Side-chain substitutions in a minibinder against a bacterial CBS domain protein

The target was a bacterial CBS domain-containing protein.

Target sequence: MGWPALEVKRGSPYPRGMNTTARDIMSAKLIVAKQGMNIEDAVKLLVNNKVTGLPVVDGTGRMVGILSEYDIIARVGREKDLSPALFKDGIPYSTKVESVREDTSLSDILNRFIELKCRRLPVLDASDRLVGIISRRDVMKVLYYRAKLA

Starting binder sequence: DDDDLEELRRLYRRALRAARRGMSRERALRLFRRFNRLALRIMDNSDDEDVDEAVFEMAVQVEEAFERSY

Every structure and every effect on binding described here was predicted by computation, and none was measured.

The first trial made D44G+E63H+E67A in the binder. D44 had formed a salt bridge with target R137, E63 had rested against target L143, and E67 had lacked a steady partner. Predicted binding strength fell far below that of the starting design, which was kept. G44 hardly reached R137, H63 lay against target L6 and L143, and A67 remained free. Binder N36 and V60 also lost contact with target M140 and L110, respectively. The missing salt bridge and looser packing probably contributed, although no substitution was isolated.

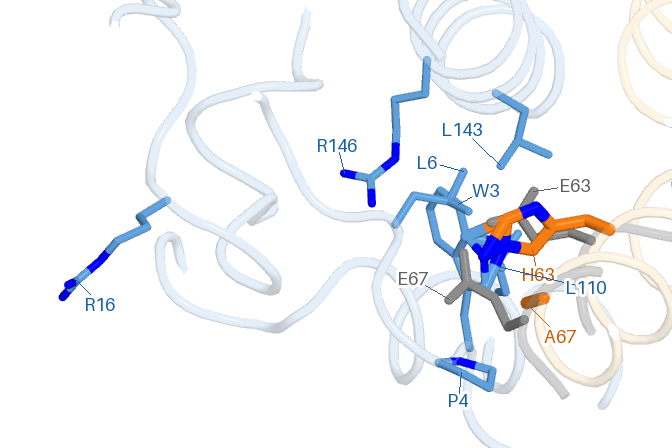
E63H and E67A near target L6, L143 and R146, with old side chains in gray, new ones in orange and target residues in blue. The close-ups each come from a single predicted structure, whose polar contacts are dashed; some don't hold up in repeat predictions, and the text doesn't count them.

The second trial introduced R33W+L40F+D44Y. Binder R33 had lain along target A147 and K148, hydrogen bonding to the A147 backbone, while L40 covered target M140, K141 and Y144 and D44 paired with R137. The modelled interaction was weakened, and the variant was dropped. W33 kept the packing without the hydrogen bond, F40 exchanged Y144 for target W3, and Y44 only grazed R137. Binder E57 also lost its contacts with target I114 and K117. Three aromatic rings may have fitted poorly, and the charge pair at R137 was again absent.

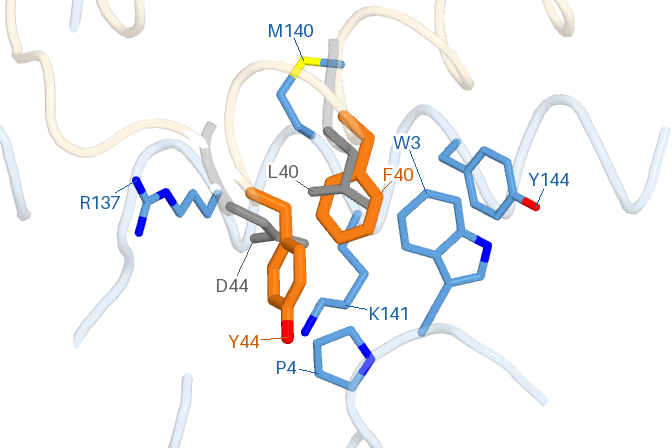
L40F and D44Y beside target W3, R137, M140, K141 and Y144.

The third trial tested R33L+E49N+F66Y. Besides R33 at target A147 and K148, this involved binder E49, which lay against target R119, and F66, which had no stable contact. The variant looked like a worse binder in the prediction and was set aside. L33 packed against target Y144, A147 and K148 without the backbone hydrogen bond, N49 hydrogen bonded to target R119 and R136, and Y66 stayed free. Binder N36 lost target M140. These mixed changes did not reveal a clear cause.

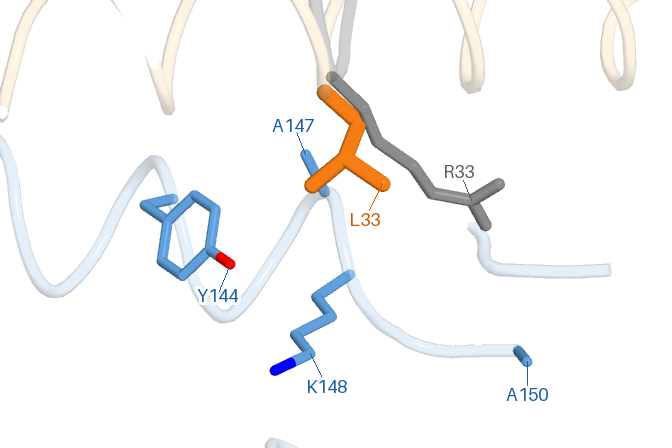
R33L beside target Y144, A147 and K148.

The fourth trial made R37L, replacing a binder arginine that leaned on target Y144. The variant was predicted to keep its affinity, so the starting design stood. L37 still met Y144, and binder N36 gained a hydrogen bond to the backbone of target L143. The arginine had probably offered the ring mainly its aliphatic stem, which leucine could imitate.

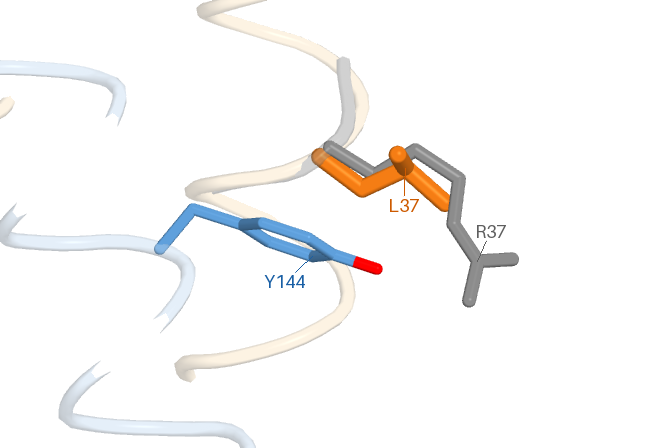
R37L next to target Y144.

The fifth trial placed R37Q at the same contact with target Y144. This left the binder no more or less sticky in the model, and it was not retained. Glutamine also rested on the ring. With charged, nonpolar and neutral polar residues all serving, position 37 seemed to need little beyond some packing surface.

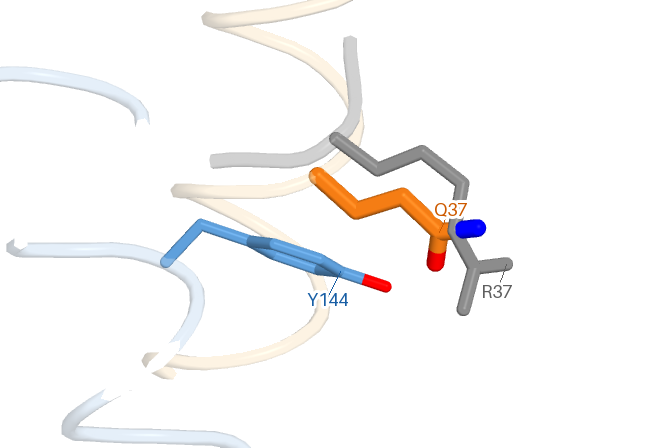
R37Q next to target Y144.

The sixth trial combined L29K+N36Q+E53I. Binder L29 had touched target A150, N36 had touched M140 and Y144, and E53 had bridged to target K117 while lying against R136. Computed binding strength was about level with the best design so far, which stayed unchanged. K29 added a hydrogen bond to the A150 backbone, Q36 packed against target L143 and Y144, and I53 barely reached R136. Either gains offset losses or the surrendered contacts mattered little.

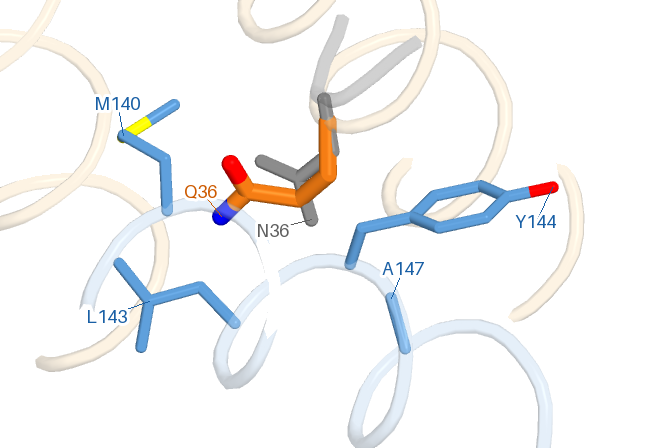
N36Q among target M140, L143, Y144 and A147.

The seventh trial made E53S alone, removing the binder glutamate that met target K117 and R136. The predicted interaction was preserved, and the substitution was not carried forward. Serine only brushed R136, so the salt bridge appeared dispensable. Exposed charge pairs often contribute little because water solvates the separated partners well.

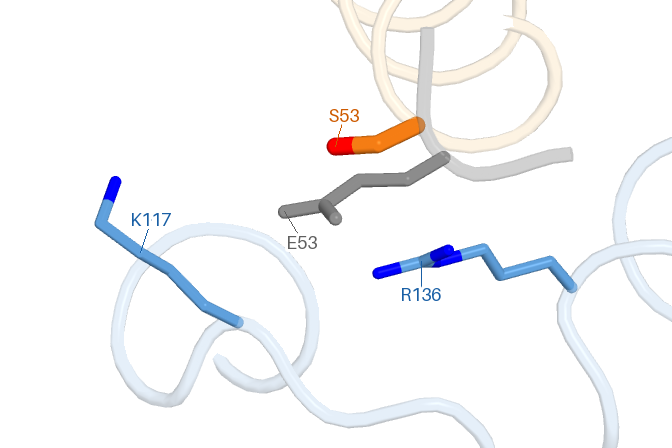
E53S near target K117 and R136.

The eighth trial introduced E64R, where the binder's glutamate had scarcely touched target N111. The variant looked like a better binder in the model and became the best design so far. R64 hydrogen bonded to target N111 and to S107, including its backbone. Arginine's length and multiple hydrogen bond donors probably let it engage a polar patch that glutamate had left unused. Later trials all started from a design carrying R64.

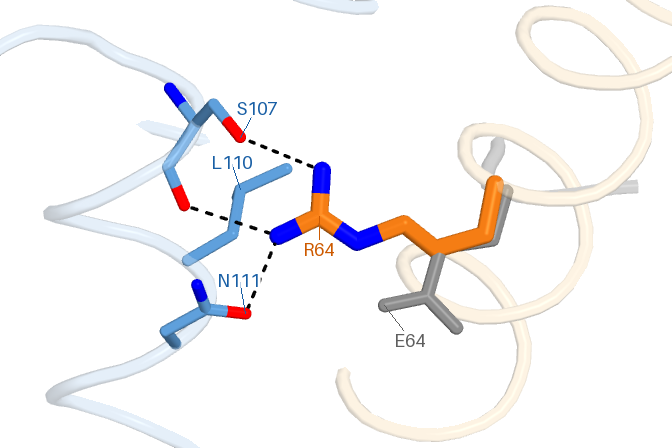
E64R beside target S107, L110 and N111.

The ninth trial made E53Q, neutralizing the binder glutamate that paired with target K117. Predicted affinity held about steady, and the E64R design was kept. Q53 lay against K117 and R136 and hydrogen bonded to the latter. An amide of similar size apparently served as well as the acid.

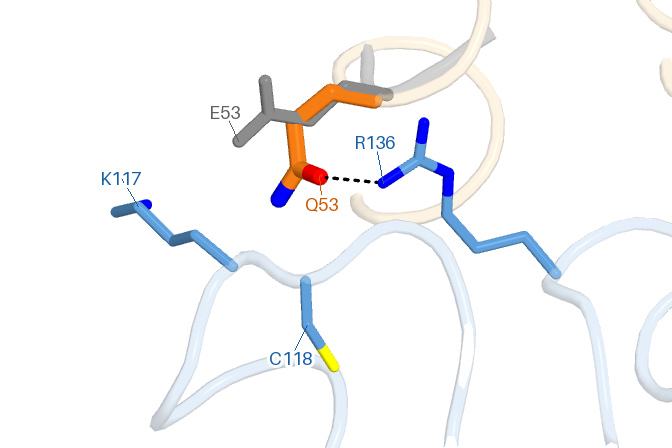
E53Q near target K117, C118 and R136.

The tenth trial revisited E53S, now alongside R64, again replacing a salt bridge to target K117. The binder was modelled as neither stickier nor less sticky, and serine was not adopted. It made only glancing contact with target R136, supporting the inference that this bridge was optional in both backgrounds.

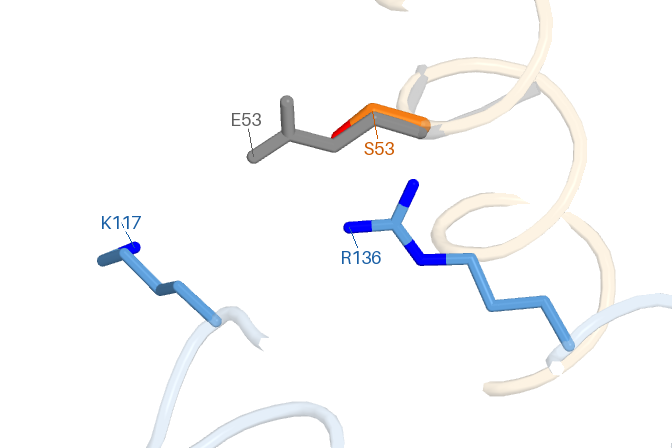
E53S in the R64 design, near target K117 and R136.

The eleventh trial tested R33E+E49Q+E67V. Binder R33 had packed against target A147 and K148 and hydrogen bonded to the backbone of A147 and A150. E49 had formed salt bridges with target R119 and R136, and E67 had grazed target R16. Predicted binding strength was essentially unchanged, and the best design so far remained. E33 packed against target Y144, A147 and K148, Q49 hydrogen bonded to R119, and V67 brushed target P13 and Y14. Unless the changes compensated for each other, neither the backbone bonds from position 33 nor the charge at 49 was essential.

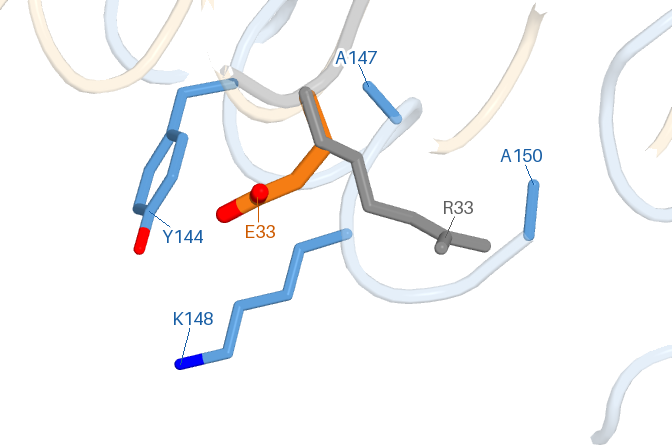
R33E beside target Y144, A147, K148 and A150.

The twelfth trial made A39E+F56K+R64E. Binder A39 had barely met target M140, F56 had nestled among target F113, I114, R136, V139 and M140, and R64 had bonded to S107 and N111. The predicted interaction was greatly weakened, and the variant was discarded. No reliable bound arrangement emerged, so new contacts could not be assigned. Putting lysine into a largely hydrophobic site was a likely cause, but the trial also placed an acid near M140 and undid the earlier gain at position 64.

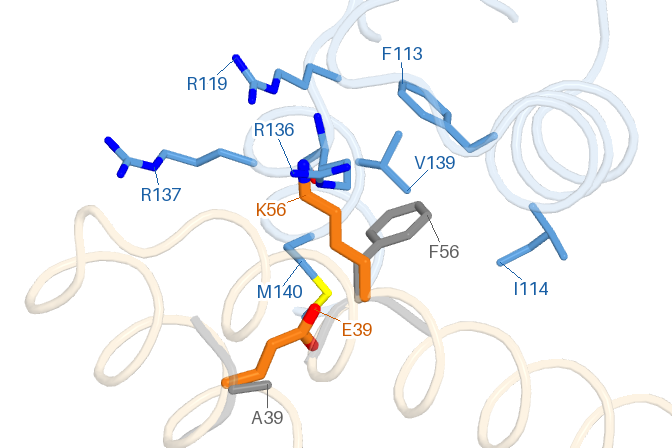
F56K and A39E laid onto the earlier design's pose, near target F113, I114, V139 and M140.

The thirteenth trial introduced A59L, enlarging a binder alanine that sat against target M140. The variant looked like a far worse binder in the prediction and was rejected. L59 touched target M140 and L143, while binder F32 and F66 picked up target W3. Despite the added contacts, leucine probably demanded more room than this spot offered and disturbed the surrounding fit.

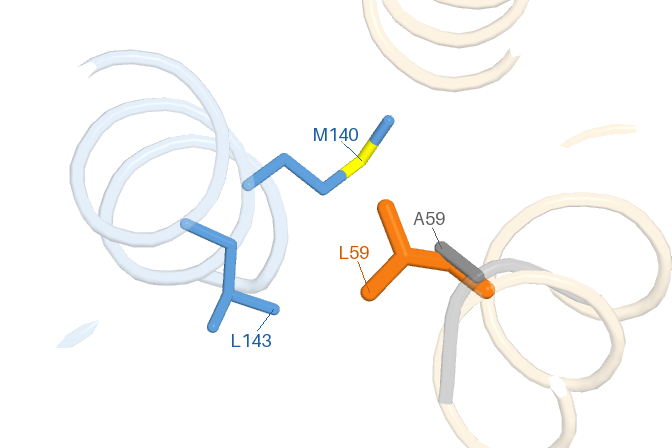
A59L against target M140 and L143.

The fourteenth trial made S69L near the binder's C terminus, where serine had no persistent target contact. The variant kept its computed affinity and was not pursued. Leucine found no steady partner either, presumably because the position lay outside the interface.

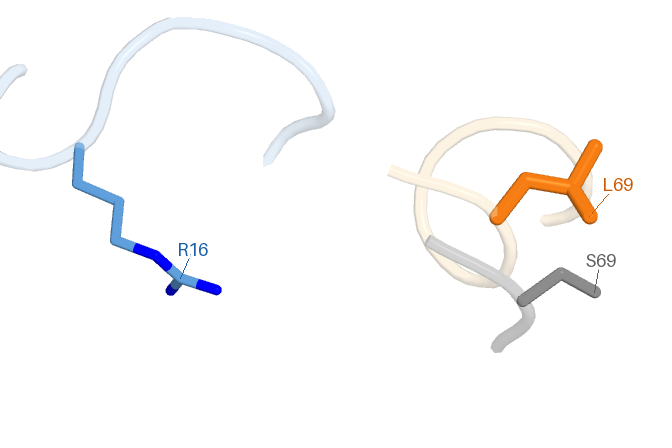
S69L shown with target R16.

The fifteenth trial combined D52G+E63L+E67W. Binder D52 and E67 had lightly touched target R136 and R16, respectively, while E63 had packed against target L143 and formed a salt bridge with R146. The binder was predicted to be much less sticky, and these substitutions were dropped. The model could not place it with confidence. Loss of the R146 bridge may have mattered, as both variants replacing E63 fared very badly, but a helix-destabilizing glycine or the bulky tryptophan could also have been responsible.

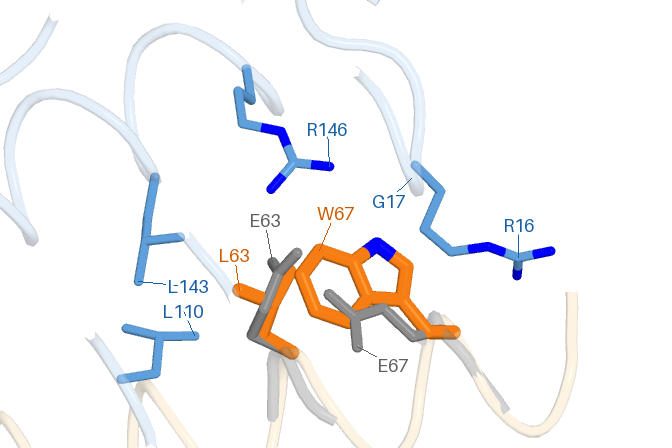
E63L and E67W laid onto the earlier design's pose, near target R16, L143 and R146.

The sixteenth trial made E53D, shortening the binder acid that paired with target K117. Predicted binding strength was lower than for the best design so far, which was retained. D53 bridged to target R119 and R136 instead. Three other salt bridges disappeared: binder E49 with target R136, E57 with K117, and E63 with R146. Since serine and glutamine had been tolerated here, losing the original bridge was an unlikely explanation. The shorter acid more probably competed with E49 and upset the neighboring charge pairs.

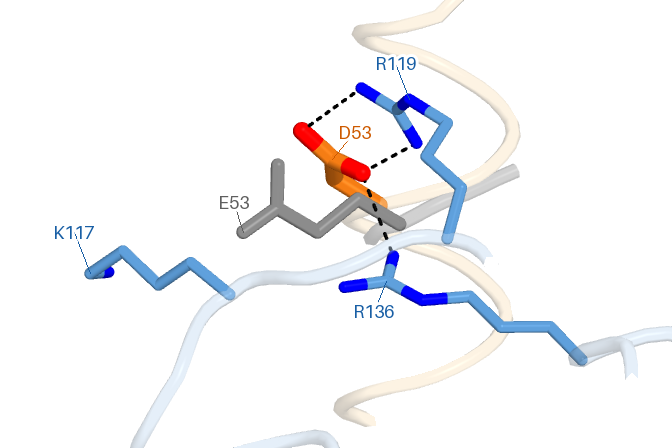
E53D among target K117, R119 and R136.

The seventeenth trial introduced N36T+E49D+E53Q. Binder N36 had packed against target Y144 and hydrogen bonded to the L143 backbone, E49 had bridged to target R119 and R136, and E53 had paired with K117. The modelled interaction was strengthened, and all three substitutions were kept. T36 packed against target M140 and Y144, D49 maintained both salt bridges, and Q53 lay against K117 and R136, hydrogen bonding to R136. Threonine's methyl group may have suited the nonpolar surface, and a neutral residue at 53 may have left the arginines free for D49. E53Q alone had made little difference, so the gain probably involved the other substitutions or their combination.

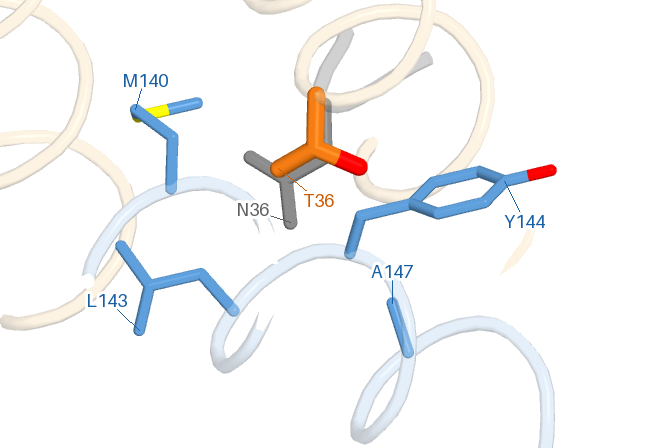
N36T among target M140, L143, Y144 and A147.

This variant, carrying N36T+E49D+E53Q+E64R, was the best design overall. It was predicted to bind better than the starting design, with a confidently modelled interface.

Final binder sequence: DDDDLEELRRLYRRALRAARRGMSRERALRLFRRFTRLALRIMDNSDDDDVDQAVFEMAVQVERAFERSY

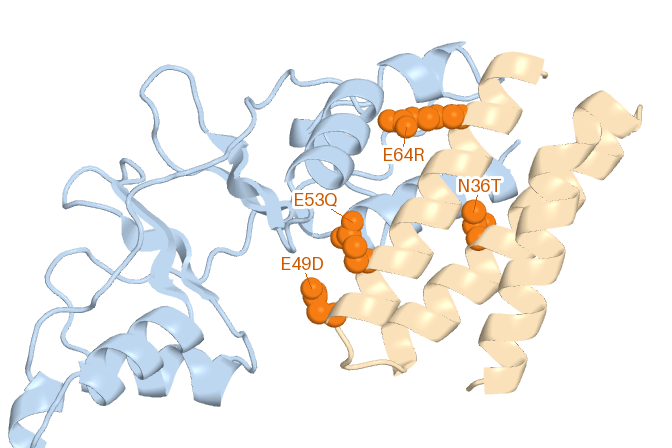
The final complex, with the target in pale blue, the binder in pale orange and the side chains that differ from the start as orange spheres.

Taken together, the predictions favored a closely fitted hydrophobic center supplied by the binder's second and third helices. Binder F56 and V60 covered the target patch formed by L110, F113, I114 and V139, while T36, L40, M43 and A59 gathered around target M140 and its neighbors. This suggested keeping an aromatic residue at 56, aliphatic residues at 40 and 60, and a small one at 59, though only the last was tested alone.

Around that center, the favored design matched the target's basic residues with acids: binder D44 to target R137, D49 to R119 and R136, E57 to K117, and E63 to R146. Arginine at binder position 64, donating a hydrogen bond to target N111, was the one substitution predicted to help by itself. Positions 37 and 69 tolerated the changes tried, as did 53 apart from aspartate. The predictions argued against that aspartate and against added bulk at 59. Less certainly, because the evidence came from combined substitutions, they also disfavored placing charge in the hydrophobic center or removing the acids at 44 and 63.